A histidine on a β-strand, in company with a helical arginine and a spread of nonpolar side chains from loops and helices, marks the site considered here. The target is the IIA component of a phosphotransferase system (PTS) from Leptospiraceae, and the binder is a 93-residue helical miniprotein. All structures and outcomes below are computed, and none has been checked by experiment.

Target sequence: MNQLLEILDPKNIIFDFKASTKEDAIRKMISHMVATQTLDAVHEEETVSSLMNREKSMSTGIGSGVAIPHCSVHYVNELKCAMAISPNGIDFDALDHGLVQIFIMLIVPKNKFQDHIKTLALIAKTLNIPEEREKLIKAKNFEEIQKAFLSKS

Starting binder sequence: SLRKDLIMVLGLFARMIEMVLRGNGLEGKLDEIFSLFKKELKKIQKDPNYSVKDLRKFTKYIVDKLIKEHPELKDAANEVYDIVMGLLDDVEN

Folding the sequences together gives this model.
Amino acid sequence: MNQLLEILDPKNIIFDFKASTKEDAIRKMISHMVATQTLDAVHEEETVSSLMNREKSMSTGIGSGVAIPHCSVHYVNELKCAMAISPNGIDFDALDHGLVQIFIMLIVPKNKFQDHIKTLALIAKTLNIPEEREKLIKAKNFEEIQKAFLSKS
Amino acid sequence: SLRKDLIMVLGLFARMIEMVLRGNGLEGKLDEIFSLFKKELKKIQKDPNYSVKDLRKFTKYIVDKLIKEHPELKDAANEVYDIVMGLLDDVEN
């Protein structure tokens, strides 16, 4: 019963992710979702802008190497998810001033934020465990991502 | 460390409250609420005696404030409260 694995398409997992800035990281993840046809190309710039505006309020880099960038948009009808693994870390203005190594991006349909609180809670509980974060950081393929999440009941 | 664990819980709490506010058309309250979270973050970072108990109090304060100002949020805010308290139980144990 791992709701993240239900929403995370393997094609939207980026291994050995590299980016120079917070905006570059966000832009590269969105560009990837466009390339996989998870997000329509006509919405690429609007989605980047929404995420960047959201980051200005309070960073989604929640500490311990984890960020959960997110926004709500009117042009998706279901939750869209991407994951990026950056073993060397990216400066994402995290709340604990550390580098971010695990990105879980959520593009949420407008007016459906409350429906996803339990998904966020599950993500939080898994990523709060240092051993699980380390497994994800070392992961080289989808099967290793699955093992990290499935080792949790 | 305890400090890093509490910062992560505070960050997750802020995200869950954001989801409640946006889901109920209350985006206009986000600046005020995030200001309270940013102040609490500074307390965690600067006070060597900041404890799990302090974050439990802050969590109750935020949830009570939202329910008082917007009674329609009661069920969602209480769900967030229960989740955050569970995360803090894990940190404490």

The binder's first helix runs across this histidine, H70, and meets target residues I62, F113 and L120. Its second helix rests against target M58 and L95, and its fourth against target A121. Each variant is made from the incumbent, the best design so far, and is compared with it. Mutations are always in the binder.

I7H replaces a first-helix isoleucine that lies against target L95 and D96. The variant ranks lower. Histidine keeps both neighbours and hydrogen bonds to the backbone of target I62, but binder K4 loses its salt bridge and binder M8 some of its packing, which may outweigh the gain.

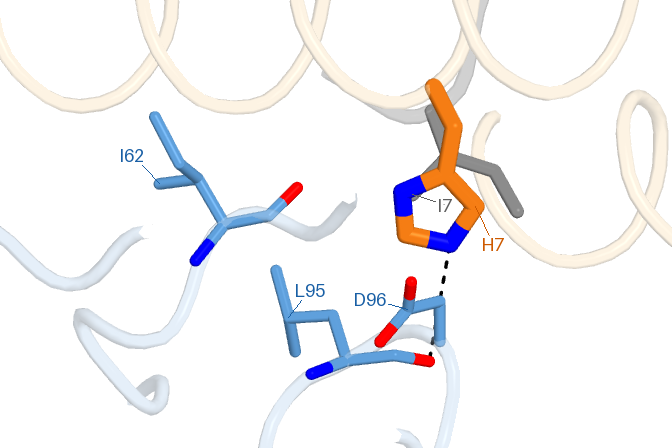
I7H beside target I62, L95 and D96, with the old side chain in gray, the new one in orange and target residues in blue. Throughout, dashed lines are the polar contacts of just the one model drawn; the discussion ignores those that don't recur across predictions.

G11I/M19V/V20E/N24E alters much of the first helix. G11 grazes target I62 and L95, M19 meets target F113, I117 and L120, V20 brushes I117, and N24 hydrogen bonds to target Q114. Predicted affinity falls sharply, and no reliable bound arrangement emerges. Disturbed packing or added negative charge could be responsible, but the mutations cannot be separated.

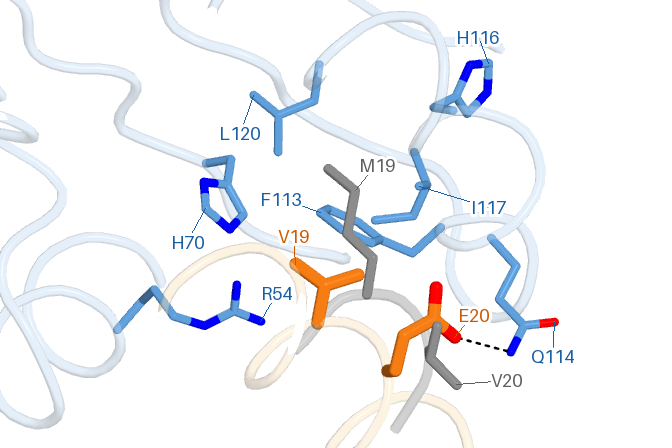
M19V and V20E with target H70, F113, I117 and L120.

G11T changes only the glycine near target I62 and L95. The modelled interaction becomes much weaker. Threonine packs against both residues, yet other contacts rearrange and the salt bridge from binder K4 disappears. A β-branched side chain may be hard to fit where the helix passes so close.

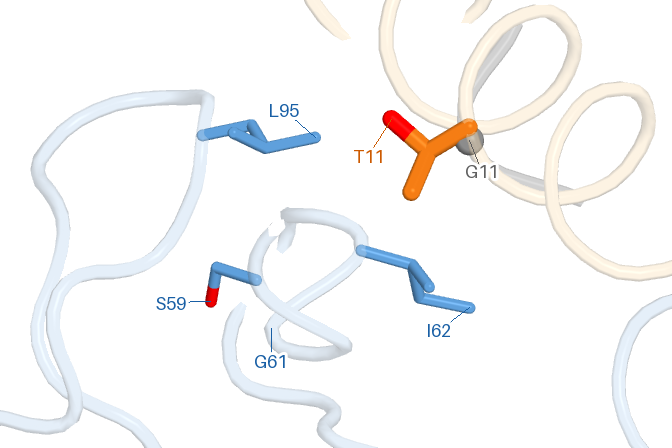
G11T with target S59, G61, I62 and L95.

G11L puts leucine at the same lightly touching position and gives a poorer predicted binder, though by less than threonine. Leucine also meets target I62 and L95, while binder K4 and I7 lose their hold on the target's L95–D96 loop. Added bulk probably pushes that loop and the helix apart, and β-branching may carry a further cost.

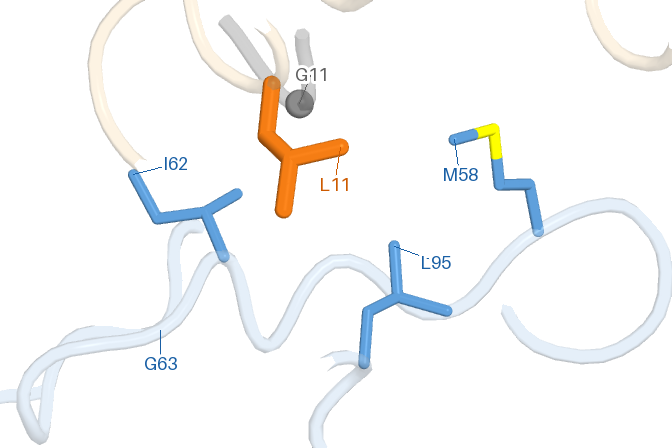
G11L with target M58, I62, G63 and L95.

K4H removes the first-helix lysine that forms a salt bridge with target D96. The ranking is essentially unchanged, and the starting design stays. Histidine only skims target S64 and D96, so the bridge seems to contribute little, and its loss alone is unlikely to explain the earlier declines.

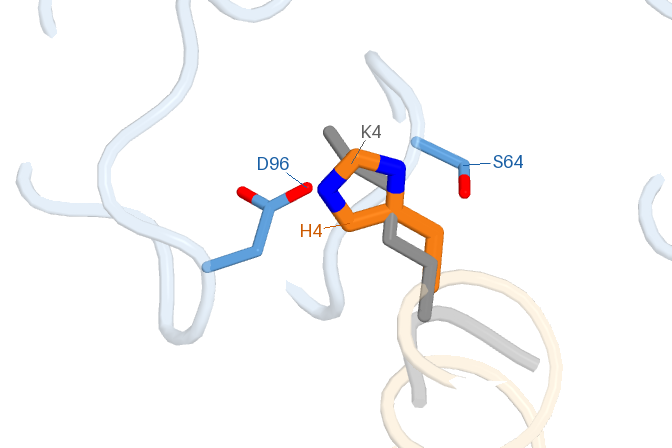
K4H with target S64 and D96.

M16F exchanges a first-helix methionine resting on target L120 and A121. Predicted affinity increases, and the variant becomes the incumbent. The ring keeps those contacts and extends to target I117 and A124, while binder L87 gains a backbone hydrogen bond to target N128. A broad, rigid side chain plausibly covers this nonpolar helical face more fully.

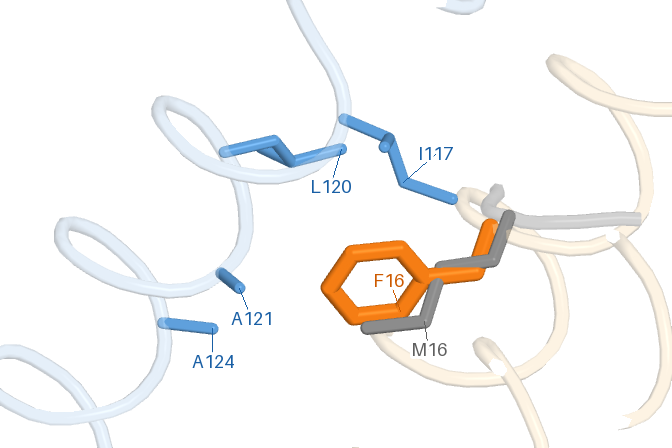
M16F with target I117, L120, A121 and A124.

E18W replaces the first-helix glutamate that forms a salt bridge with target R54 and a hydrogen bond with H70. It ranks far lower. Tryptophan lies against target R54, H70, C71 and S72 but makes neither polar bond, suggesting that extra surface cannot substitute for a well-placed carboxylate.

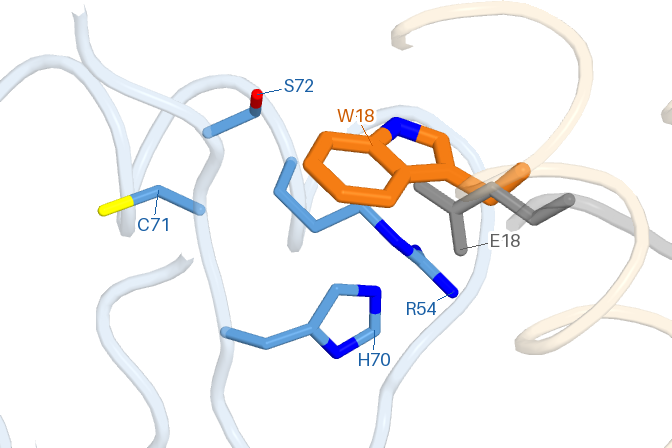
E18W with target R54, H70, C71 and S72.

I7L/F16R/E18Y/E79R changes the binder's contacts with target L95 and D96, the helical face around target L120, and target R54 and H70, along with a fourth-helix glutamate that grazes target I117 and K118. The result is a much poorer predicted binder that cannot be placed with confidence. Losing E18 and putting a charge on the nonpolar face are both plausible causes.

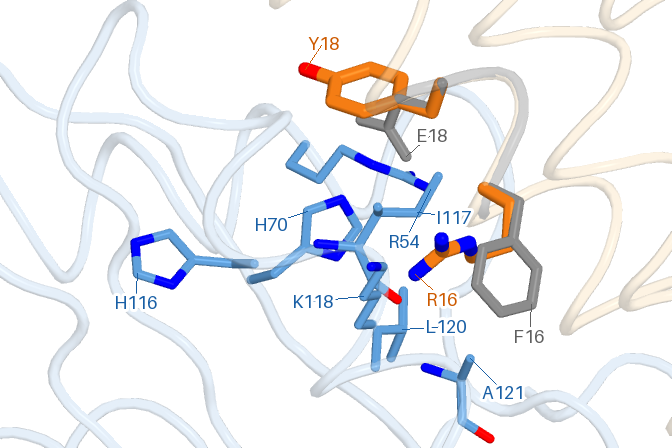
F16R and E18Y, superimposed on the earlier design's pose, with target R54, H70, I117 and L120.

In V9M/F16R/K38E/I83E, the original valine brushes target N128, F16 covers the target helix from I117 to A124, K38 contacts target M58 and the backbone of S57, and I83 rests on target A121. The modelled interaction weakens greatly. M9 reaches N128, but R16 retains only I117, and both glutamates make scant contact. Trading packing for charged groups probably matters, although no single mutation can be blamed.

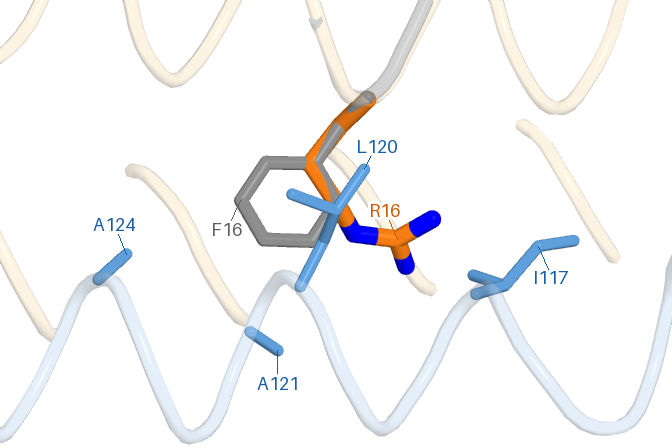
F16R with target I117, L120, A121 and A124.

M8F/M19F/G23D/F34Y starts from M8 against target I62, V66, L127, N128 and R133, M19 against target F113 and L120, G23 just reaching F113, and second-helix F34 against target R54, S57 and M58. Predicted affinity holds about level, and the mutations are not kept. F8 adds target G63 and S64 but leaves R133, F19 trades L120 for target H70 and V108, D23 hydrogen bonds to the target backbone from K112 to Q114, and Y34 loses R54. Gains and losses may cancel.

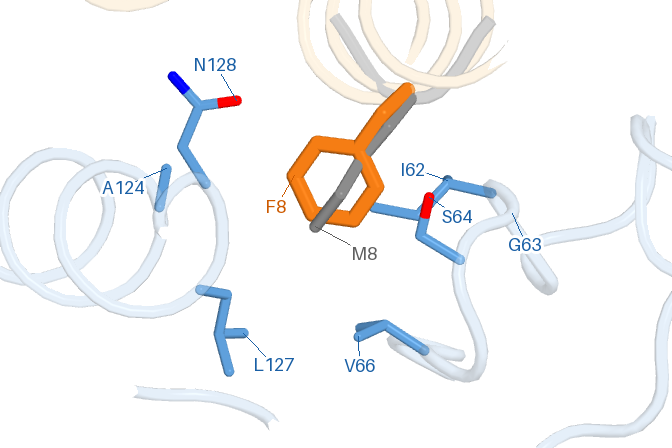
M8F with target I62, S64, V66, L127 and N128.

L41D substitutes aspartate for the second-helix leucine touching target L95. Predicted affinity decreases steeply. Aspartate hardly reaches L95, and a new salt bridge between binder E27 and target K110 does not compensate. The likely cost is a short, charged group standing in for a hydrophobic contact.

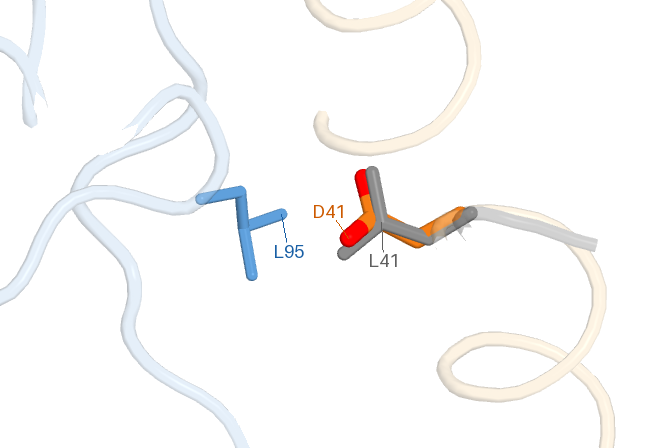
L41D with target L95.

L12P/F16H/K38R/E79D involves L12, which touches target I62 and A124, F16 on the target's nonpolar helical face, K38 at target S57 and M58, and the peripheral E79 near target I117 and K118. The variant falls far down the ranking and yields no dependable complex. Proline may disrupt the first helix, though its effect is not isolated.

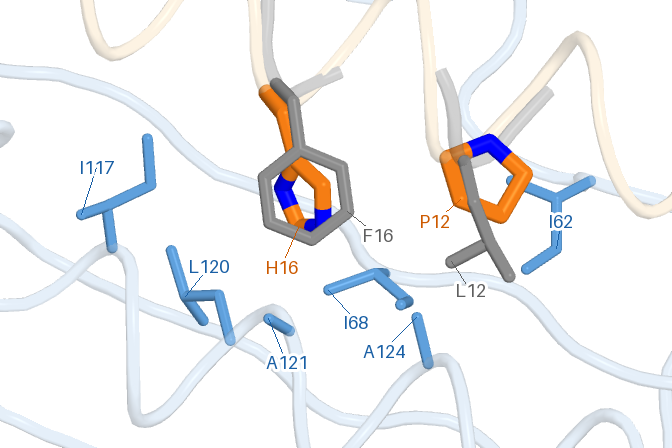
F16H and L12P with target I62, I68, L120 and A124.

L12V shortens that same leucine between target I62 and A124, and the modelled interaction gets weaker. Valine keeps A124 but loses I62, so it appears too short to span the gap between the target's loop and helix.

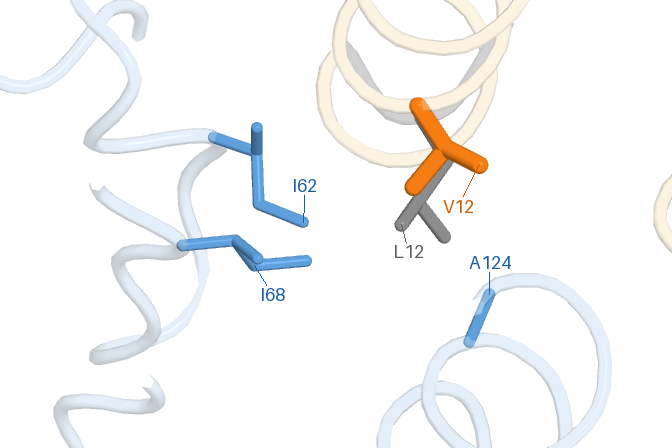
L12V with target I62, I68 and A124.

M19F, now alone, replaces the methionine on target F113 and L120. Predicted affinity rises greatly, and the mutation joins M16F in the incumbent. Phenylalanine retains both contacts and adds target H70 and H116, apparently filling a pocket lined with rings. In the earlier combination it sat differently and missed L120, so the accompanying mutations may have shifted it or offset its benefit.

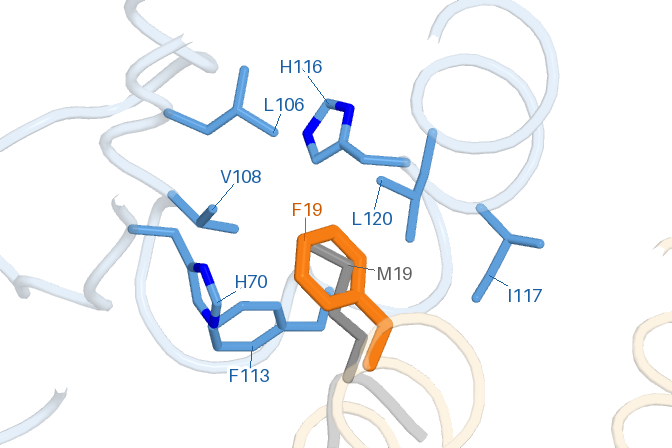
M19F with target H70, F113, H116 and L120.

M8L/L12F/R15I/Q45E changes M8 on target I62, V66, L127 and R133, L12 on target I62 and A124, R15 beside the similarly charged target R54, and second-helix Q45, which hydrogen bonds to the backbone of target L95. This is a better predicted binder, and all four mutations are carried forward. L8 covers target I62, S64 and V66, while F12 adds target I68, L120, I123 and L127. I15 settles against target I62, I68, H70 and L120, and E45 hydrogen bonds to target H97. Fuller packing and relief of charge repulsion are likely contributors, but the credit belongs to the set.

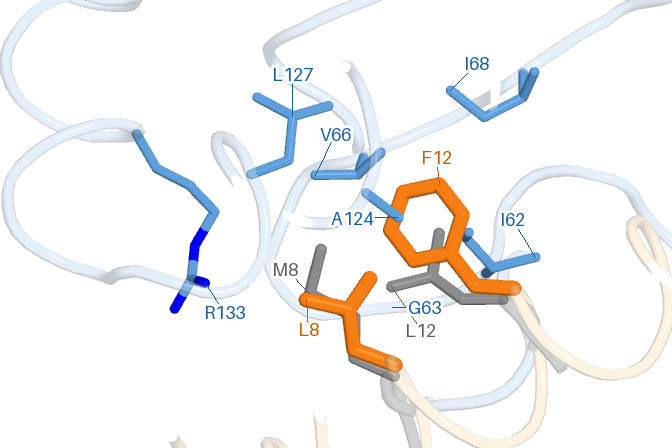
M8L and L12F with target I62, V66, I68, A124 and L127.

N24H replaces the asparagine that hydrogen bonds to target Q114. The variant ranks about the same, leaving the incumbent in place. Histidine makes only glancing contact with Q114, which suggests that this bond is dispensable.

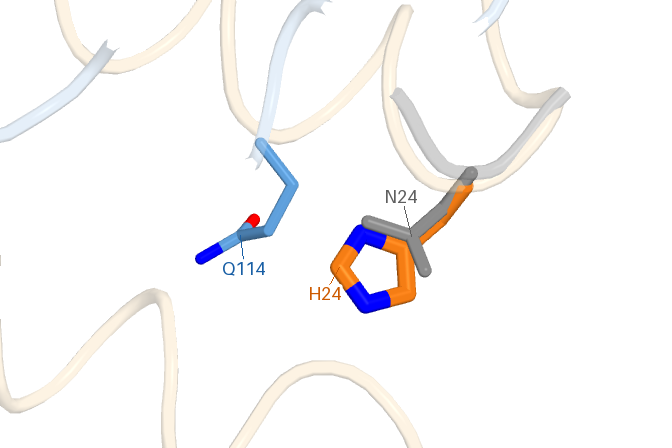
N24H with target Q114.

The best design overall is M8L/L12F/R15I/M16F/M19F/Q45E. It ranks far above the starting design, and its interface is modelled with confidence.

Final binder sequence: SLRKDLILVLGFFAIFIEFVLRGNGLEGKLDEIFSLFKKELKKIEKDPNYSVKDLRKFTKYIVDKLIKEHPELKDAANEVYDIVMGLLDDVEN

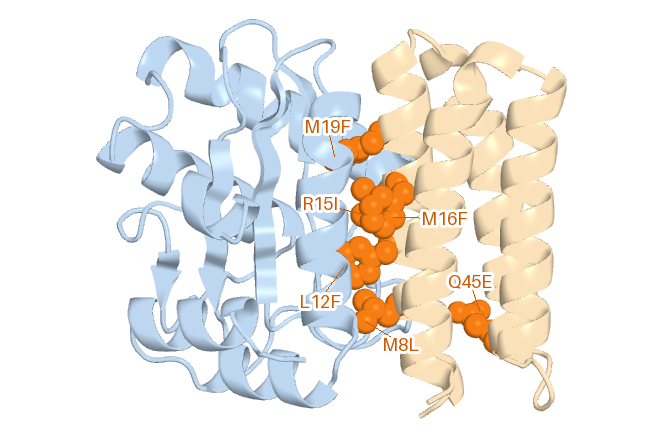
The final complex, with the target in pale blue, the binder in pale orange and the side chains that differ from the start as orange spheres.

The predictions favor a binder whose first helix presents a continuous nonpolar face to the target surface from I62 and I68, through H70, to the helix bearing F113, L120 and A124. Phenylalanine has direct support at binder position 16 and especially at 19, while L8, F12, I15 and E45 are supported only as a group. Around this core, the models prefer glutamate at binder position 18 for target R54 and H70, isoleucine at 7 and leucine at 41 against target L95, and glycine at 11. The polar bonds from binder positions 4 and 24 appear optional. The predictions argue against a side chain at 11, a shorter one at 12, a bulky aromatic at 18 and aspartate at 41, and, less directly, against proline within the first helix or a charged residue at 16.